# Side-chain preferences of a minibinder for Streptomyces chorismate mutase

The target was a Streptomyces chorismate mutase, or possibly one domain of it. Its binding site was a largely helical, hydrophobic surface bordered by arginines, and the binder was a 65-residue, two-helix miniprotein.

Target sequence: MTADAVAAAKWGTTQPIDDPAREKTVLASATARATKLGIDQATVQRIFKDQIAANKDVQRALYAQWQTHPATQPTHRPDLATQVRPVLDRVDSRLLTAVRQAQPLLSRPDCDALLERGKATAVQAMGLDTLHRDGLDQALAHTCPTR

Starting binder: MTEEERKARRERNKILALVLTAGILFELLDLMASGDDEKLRKFLPTAHRILDALEREAEEDRREA

Modelled complex:
């Protein structure tokens, strides 16, 4: 599901933000793929739950903006939606692979330190300001297991 | 580069790949919610470049393993 399905399906529609049945399906699909690839199910569930929560917060902000300021609703841009979808498809494909590759490192005592170094590099690579860095922290909040 | 240095690089690259992938997803969703089409349009090439680099690093790691 994941980023591609959520963003594409909801951009410019009136679908409800909270869709527990769809969220359950996304988690079940990710968990099934994780099992097939030998990835720890708890790790995949933590990461995908964080992604779902961050995505819902974005959708709430979008719907609230449209309800109070309809003129701020983005003009539907078919060419922009067409350009966004390939990135979402690539991100969806890469996320599970990235979890699989990182899994042995996530169990290490220095997981938090490794993650912080990765976040610092990502902030520079994507040019994130302080507000967007806080959002990245939330999207990765449960990536290292609790000790 | 020593073998120890190569291993450390691969470990850092694996964590970085996870963080970058999650970061691209979050940034994309945030830009879509903001309605700032110009920033969103400018971010797409950056996202493709980062994803291209991640794919290249993954291929190199497989060859070294």
């Amino acid at each position: 599901m994941t980023a591609d399905a959520v963003a594409a399906a909801k951009w410019g529609t009136t679908q409800p933000i909270d869709d527990p049945a769809r969220e359950k399906t996304v988690l079940a699909s990710a968990t099934a793929r994780a099992t097939k690839l030998g990835i720890d199910q708890a790790t995949v569930q933590r990461i995908f739950k964080d992604q779902i929560a961050a995505n819902k917060d974005v959708q709430r902000a979008l719907y609230a903006q449209w309800q109070t300021h309809p003129a701020t609703q983005p003009t539907h841009r078919p060419d922009l939606a067409t350009q966004v979808r390939p990135v979402l498809d690539r991100v969806d494909s890469r996320l599970l692979t990235a979890v699989r590759q990182a899994q042995p490192l996530l169990s290490r005592p220095d997981c938090d330190a490794l993650l912080e170094r990765g976040k610092a590099t990502a902030v520079q690579a994507m040019g994130l300001d302080t507000l967007h860095r806080d959002g990245l922290d939330q999207a990765l909040a449960h990536t290292c297991p609790t000790r | 580069m020593t073998e120890e240095e190569r291993k450390a690089r691969r470990e850092r690259n694996k964590i970085l790949a996870l963080v970058l992938t999650a970061g691209i997803l979050f940034e994309l969703l945030d830009l879509m919610a903001s309605g700032d089409d110009e920033k969103l349009r400018k971010f797409l090439p950056t996202a493709h470049r980062i994803l291209d680099a991640l794919e290249r690093e993954a291929e190199e790691d497989r060859r070294e393993a």

All structures and binding effects here were computed, and none was tested experimentally. Mutations always refer to the binder, and each mutant was compared with the parent, meaning the best design up to that point.

## R12E

Binder Arg12, in the first helix, sat near another positive charge, the target's Arg117. Changing it to glutamate was predicted to be neutral, and the parent stayed. Glu12 formed a salt bridge with that arginine, but such pairs may gain little when water competes for them.

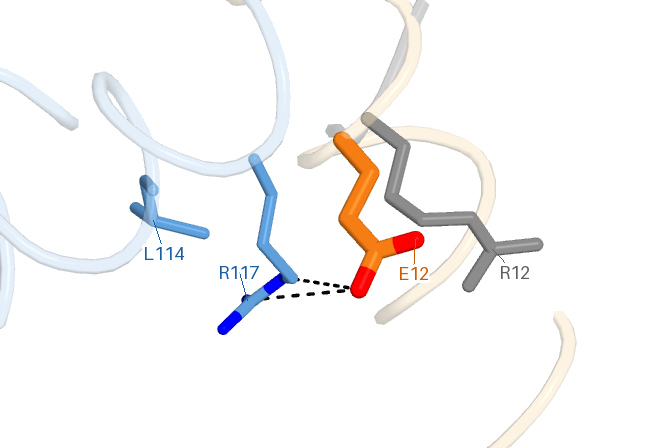
R12E near target Leu114 and Arg117, with the old side chain gray, the new one orange and target residues blue. Here and below, any dashes link polar atoms that lie close in one sampled model; the text counts only contacts that most of the models share.

## L18I and L40E

Binder Leu18 nestled among target Ala98, Val99, Ala102 and Leu106, while Leu40, in the binder's second helix, met target Leu80 and Val84. Predicted affinity decreased. Ile18 kept the same partners, and Glu40 retained only Leu80. A charge beside nonpolar residues could have been costly, as could a beta-branched residue in the helix, and the two effects were not separated.

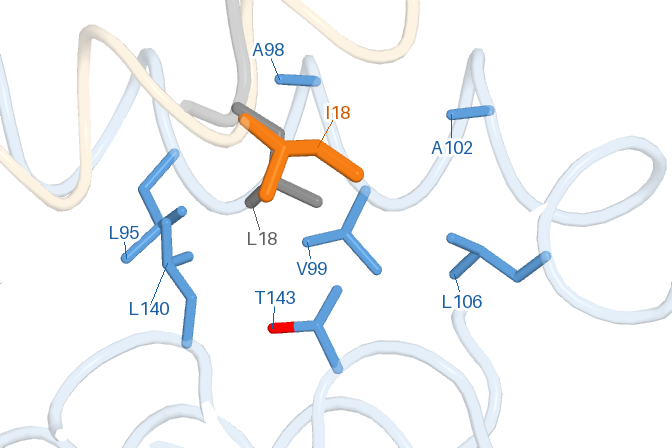
L18I among target residues including Ala98, Val99, Ala102 and Leu106.

## S34R

Ser34, at the end of the binder's first helix, had no consistent contact with the target. With arginine there, predicted affinity was higher, and this mutant became the parent. Arg34 reached target Leu62, suggesting that the long side chain covered nonpolar surface beyond the reach of serine.

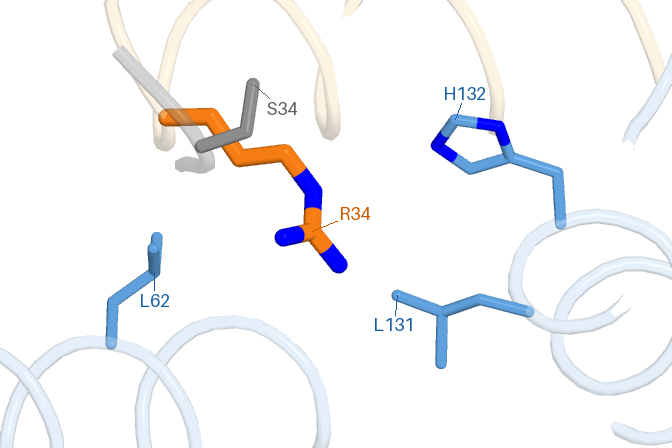
S34R with target Leu62, Leu131 and His132.

## K39H and L40I

Binder Lys39 had no regular partner, whereas Leu40 rested on target Leu80 and Val84. Predicted affinity was about unchanged, so neither mutation was kept. His39 found no partner either, and Ile40 touched only Leu80. Losing the Val84 contact therefore seemed tolerable, at least with an aliphatic side chain here.

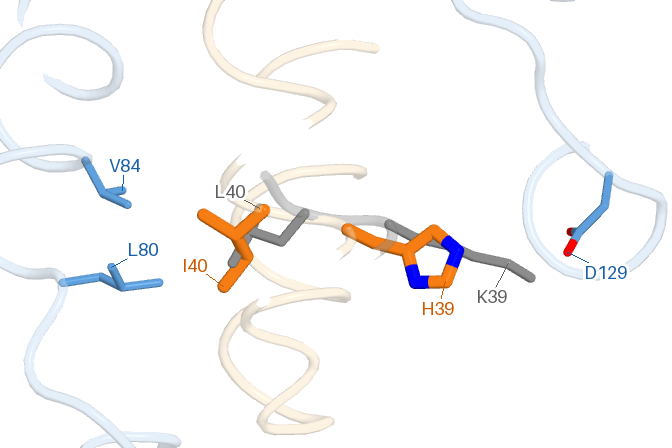
L40I and K39H with target Leu80, Val84 and Asp129.

## T21F and G35E

Binder Thr21 lay against target Val91, Arg94 and Leu95, and Gly35, in the binder's loop, grazed target Pro74 and Arg77. The pair was predicted to be deleterious. Phe21 added target Ala98 and Glu35 settled against Pro74, so the contacts did not explain the decline. Crowding by the ring or loss of glycine's backbone freedom might have contributed.

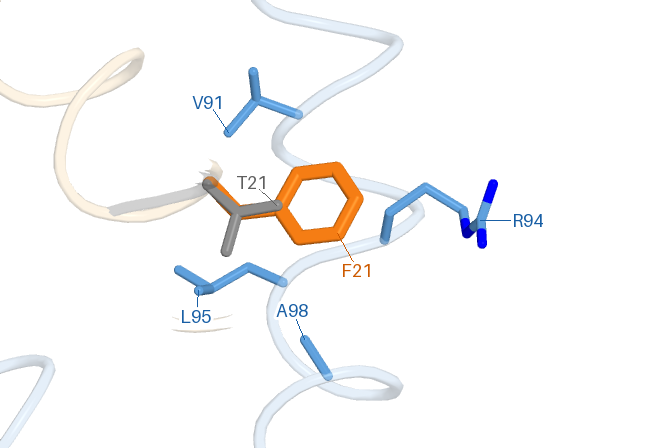
T21F beside target Val91, Arg94, Leu95 and Ala98.

## E11Y and M32I

Binder Glu11 touched target Leu105 and formed a salt bridge with Arg108, while binder Met32 contacted target Ala7, Trp11, Val84 and Leu88. Predicted affinity held steady, and the parent was retained. Tyr11 leaned on Leu105 and Arg108, perhaps offsetting the lost charge pair, and the shorter Ile32 still reached Trp11 and Val84.

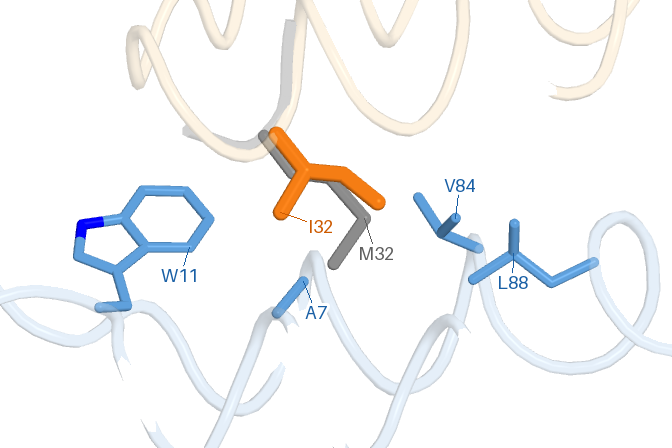
M32I with target Ala7, Trp11, Val84 and Leu88.

## V19T and A22S

Binder Val19 contacted target Gly118, Lys119 and Leu140. Binder Ala22 shared that leucine and made a backbone hydrogen bond to target Gln51. These mutations were predicted to be neutral and were not kept. Both new residues lost Leu140, but the other contacts at these positions survived, possibly because side-chain size changed so little.

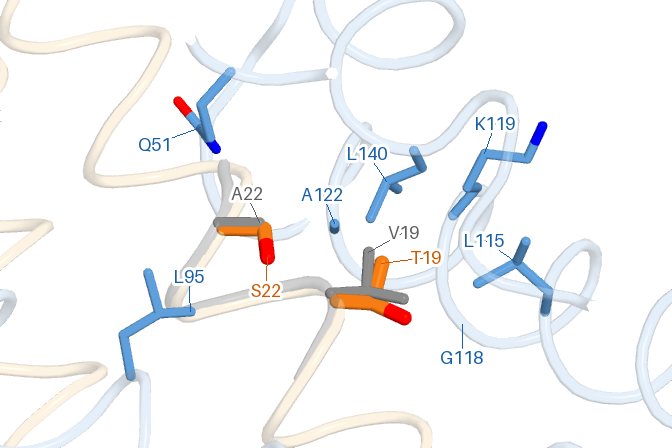
V19T and A22S near target Gln51, Gly118, Lys119 and Leu140.

## L20P and L29Q

In the binder's first helix, Leu20 touched target Ala122, and Leu29 met target Ala7 and Asn55. Predicted affinity decreased sharply. Pro20 and Gln29 made only glancing contacts, and binder Leu16 and Leu18 lost partners too. Proline lacks the amide hydrogen that a helix needs for its backbone bonding, so distortion was a plausible cause, although the glutamine may also have contributed.

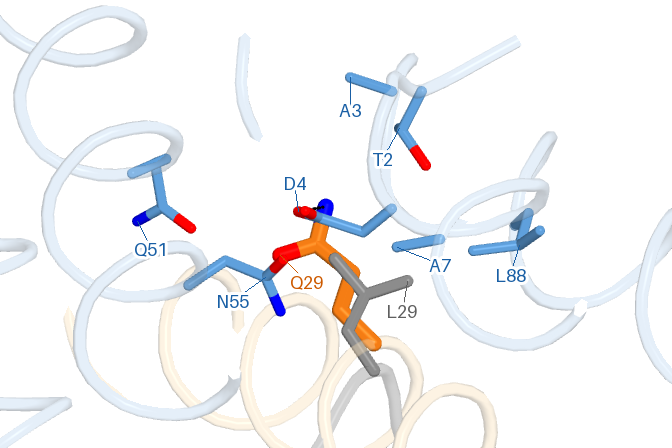
L29Q with nearby target residues including Asp4, Ala7 and Asn55.

## E27M and E57Q

Binder Glu27 lay against target His132, while binder Glu57 had no lasting target contact. Together the mutations were predicted to be beneficial, and both were carried forward. Met27 kept His132 and added target Leu128, whereas Gln57 remained off the interface. A flexible, nonpolar side chain probably suited that leucine better than a carboxylate did, but neither mutation was tried alone.

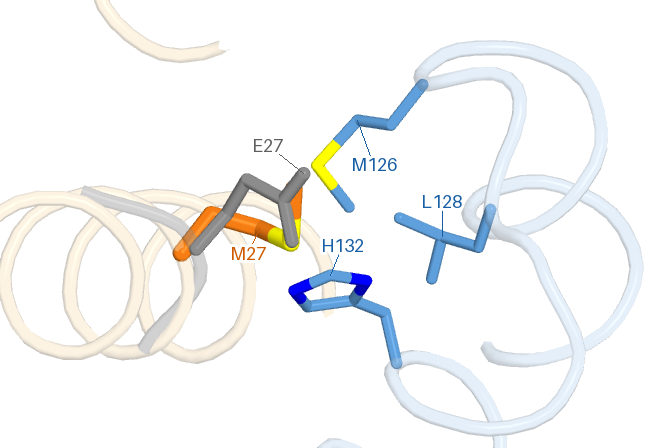
E27M beside target Met126, Leu128 and His132.

## T46L and H48E

On the binder's second helix, Thr46 only brushed target Ala125 and Met126, and His48 touched target Val87 and hydrogen-bonded to Arg90. Predicted affinity increased, making this mutant the parent. Leu46 made firm contact with Met126, while Glu48 kept Val87 but lost the hydrogen bond. Better hydrophobic coverage, a negative charge near the target's arginines, or both could have been responsible.

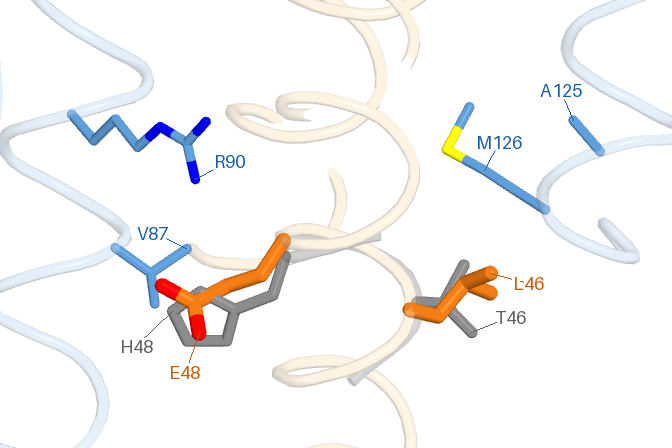
H48E and T46L with target Val87, Arg90, Ala125 and Met126.

## L40F and L51K

Binder Leu40 sat on target Leu80 and Val84, and binder Leu51 lay across target Arg90, Val91 and Arg94. The mutant's predicted affinity was lower. Phe40 retained only Val84, and Lys51 retained only Arg94, bringing like charges together. Repulsion and lost nonpolar contact were likely costs, though a poorly fitting ring could also have mattered.

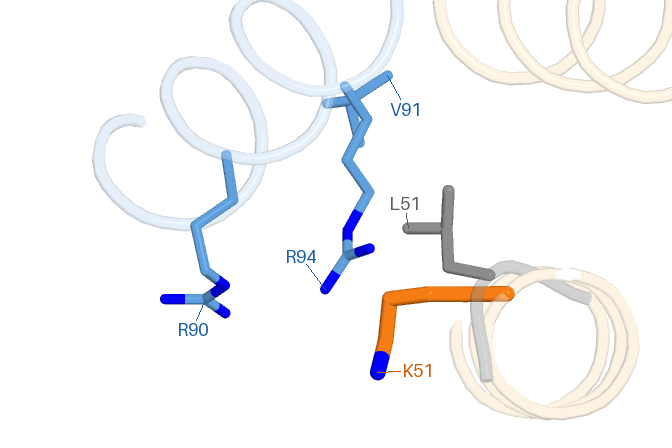
L51K next to target Arg90, Val91 and Arg94.

## R12W and L16V

Binder Arg12 rested against target Arg117 despite their shared charge, and binder Leu16 covered target Gly118 and Thr121. Predicted affinity hardly moved, leaving the parent in place. Trp12 contacted Arg117 and Gly118, while Val16 merely skimmed Thr121. A gain may have balanced a loss, or both positions may simply have contributed little.

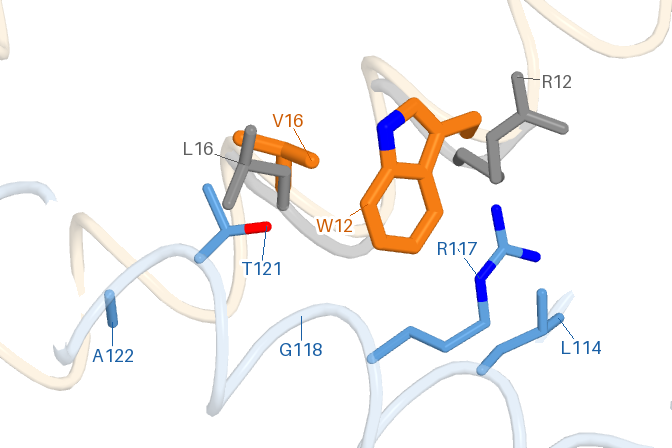
R12W and L16V near target Arg117, Gly118 and Thr121.

## I15V

Binder Ile15 fitted against a cluster of target leucines, Leu105, Leu114 and Leu115. Shortening it to valine was predicted to be neutral, so isoleucine stayed. Val15 reached the same leucines, which suggested that a slightly smaller aliphatic group was enough for this patch.

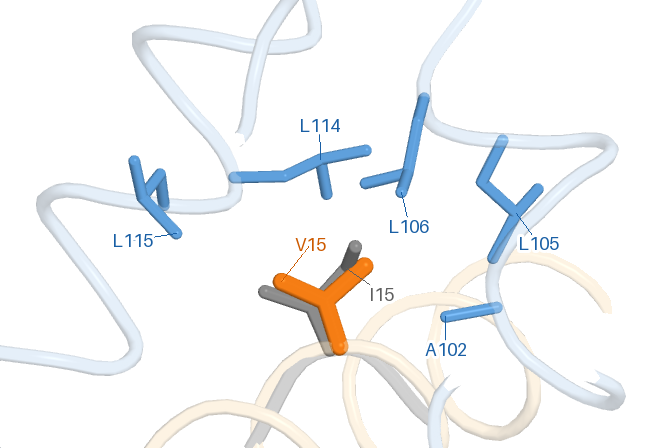
I15V among target residues including Leu105, Leu114 and Leu115.

## L29A and R34L

Binder Leu29 contacted target Ala7 and Asn55, and binder Arg34 lay along target Leu62. Predicted affinity was similar to that of the parent, which was kept. Ala29 touched target Val6 instead, and Leu34 held Leu62 while adding target Trp66. This fitted the idea that position 34 supplied nonpolar contact more than charge, although the two mutations could have offset each other.

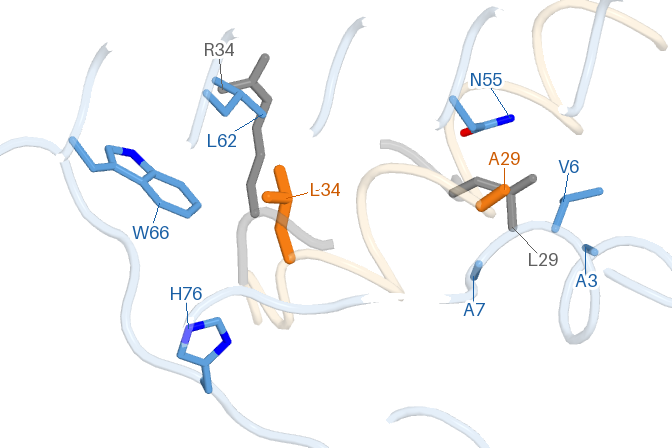
R34L and L29A near target Val6, Ala7, Asn55, Leu62 and Trp66.

## L44A and E55D

Binder Leu44 spanned target Gln83, Val84 and Val87, while binder Glu55 paired with target Arg90. The combination was predicted to be neutral and was not adopted. Ala44 scarcely reached the target, but Asp55 formed salt bridges with target Arg90 and Arg94, and binder Glu48 gained one with Arg90. These charge pairs may have compensated for the missing leucine.

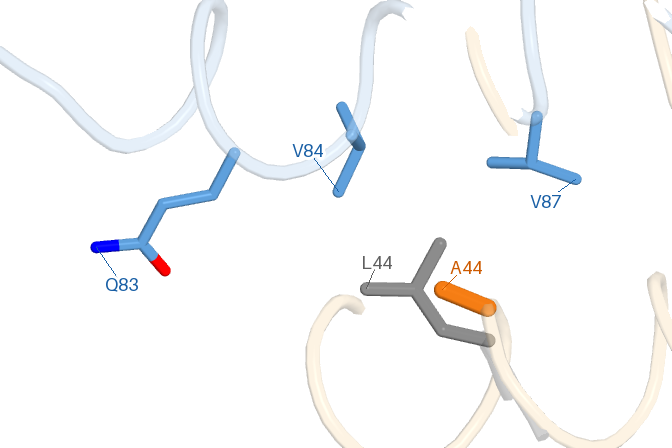
L44A opposite target Gln83, Val84 and Val87.

## T21E and M32E

Binder Thr21 adjoined target Val91, Arg94 and Leu95. Binder Met32 touched target Trp11 and Val84, with a backbone hydrogen bond to the tryptophan. Predicted affinity showed no clear change, and the parent remained. Glu21 kept its neighbors and added a salt bridge to Arg94, possibly making up for Glu32, which had only a faint contact with Val84.

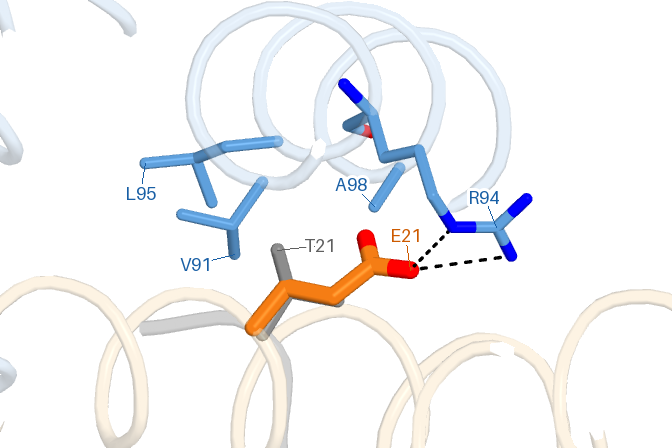
T21E with target Val91, Arg94, Leu95 and Ala98.

## F26M and M32I

Binder Phe26 sat among target Ala54, Val58, His132 and Gly135, and binder Met32 met target Trp11 and Val84. Predicted affinity decreased. Met26 lost Ala54 and Val58 while gaining target Leu136, and Ile32 exchanged Trp11 for target Leu80. Because M32I had appeared in a neutral mutant, loss of the aromatic ring was the likelier explanation, though that comparison involved a different parent and companion mutation.

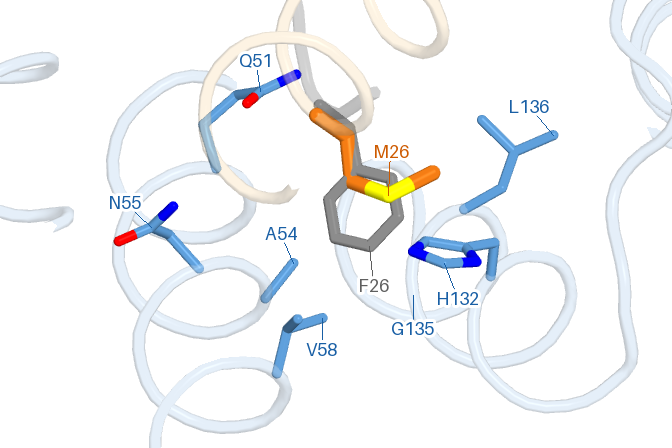
F26M among target residues including Ala54, Val58, His132, Gly135 and Leu136.

## I15Y and R34W

Binder Ile15 contacted target Leu105, Leu114 and Leu115, and binder Arg34 touched target Leu62. With aromatics at both positions, predicted affinity was far lower. Tyr15 added target Cys111 and a hydrogen bond to the Leu105 backbone, and Trp34 added target Gln65. However, the binder shifted on the target, and its Leu18 lost target Ile47 and Ala102. One or both rings were probably too bulky for the original fit.

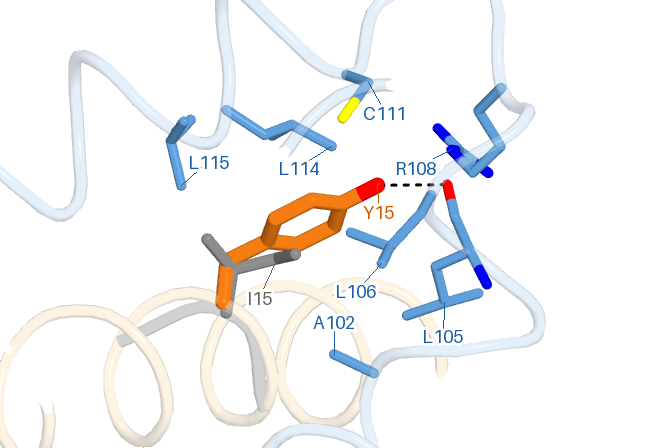
I15Y near target Leu105, Cys111, Leu114 and Leu115.

## L16E

Binder Leu16 lay over target Gly118 and Thr121. Glutamate there was predicted to be neutral, and the parent was unchanged. Glu16 lost Gly118 but hydrogen-bonded to Thr121, suggesting that this partly polar spot could accept either kind of side chain.

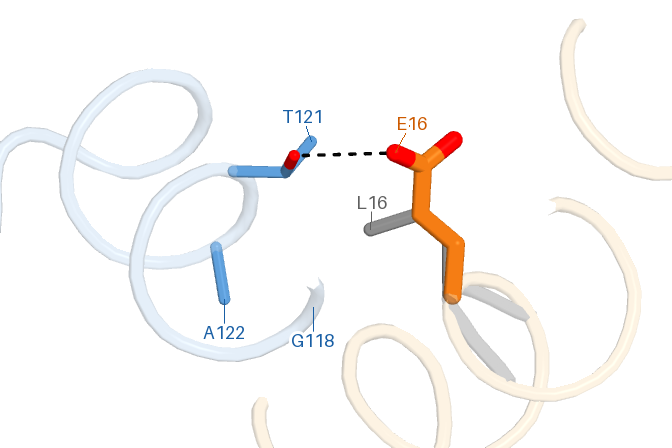
L16E beside target Gly118, Thr121 and Ala122.

## The best design and what the target favored

The best design was the parent formed by T46L and H48E, which also carried S34R, E27M and E57Q. Its predicted affinity was far higher than that of the starting binder, and its interface was modeled with confidence.

Final binder: MTEEERKARRERNKILALVLTAGILFMLLDLMARGDDEKLRKFLPLAERILDALERQAEEDRREA

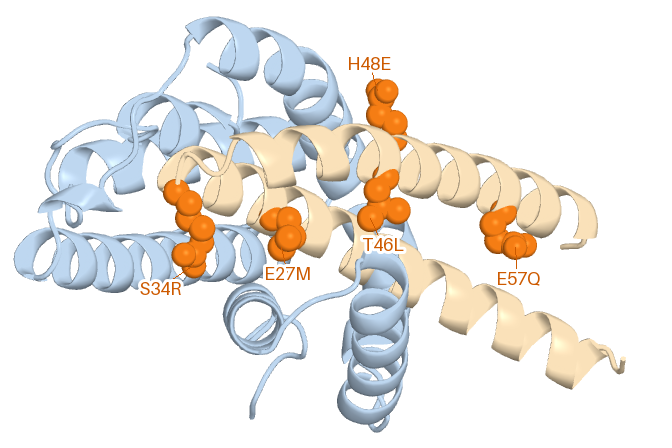
The final complex, with the target pale blue, the binder pale orange and side chains that differ from the start as orange spheres.

The predictions favored a hydrophobic face built from both binder helices. On the first, Ile15 and Leu18 filled aliphatic patches, and Phe26 lay between target Val58 and His132. On the second, Leu40 and Leu51 covered the target helix running from Leu80 to Arg94. The favored designs extended this face with a long side chain at position 34, where arginine or leucine appeared to serve, and with Met27 and Leu46, each introduced alongside another mutation. Acidic residues at binder positions 48, 52 and 55 suited the area around target Arg90, although mutants that gained salt bridges were predicted to be neutral. Binder positions 12, 16 and 32 appeared to accept varied chemistry.

The predictions disfavored mutants with proline inside the first helix, large aromatics at binder positions 15 and 34 together, a ring at 21 together with loss of the loop glycine, or no ring at 26. They also disfavored those with glutamate or phenylalanine at 40, or lysine at 51 beside target Arg94. All these warnings came from paired mutations, so the share of each remained uncertain. Overall, the models favored intact helices, snug nonpolar side chains in the core of the site, and added reach at its edges.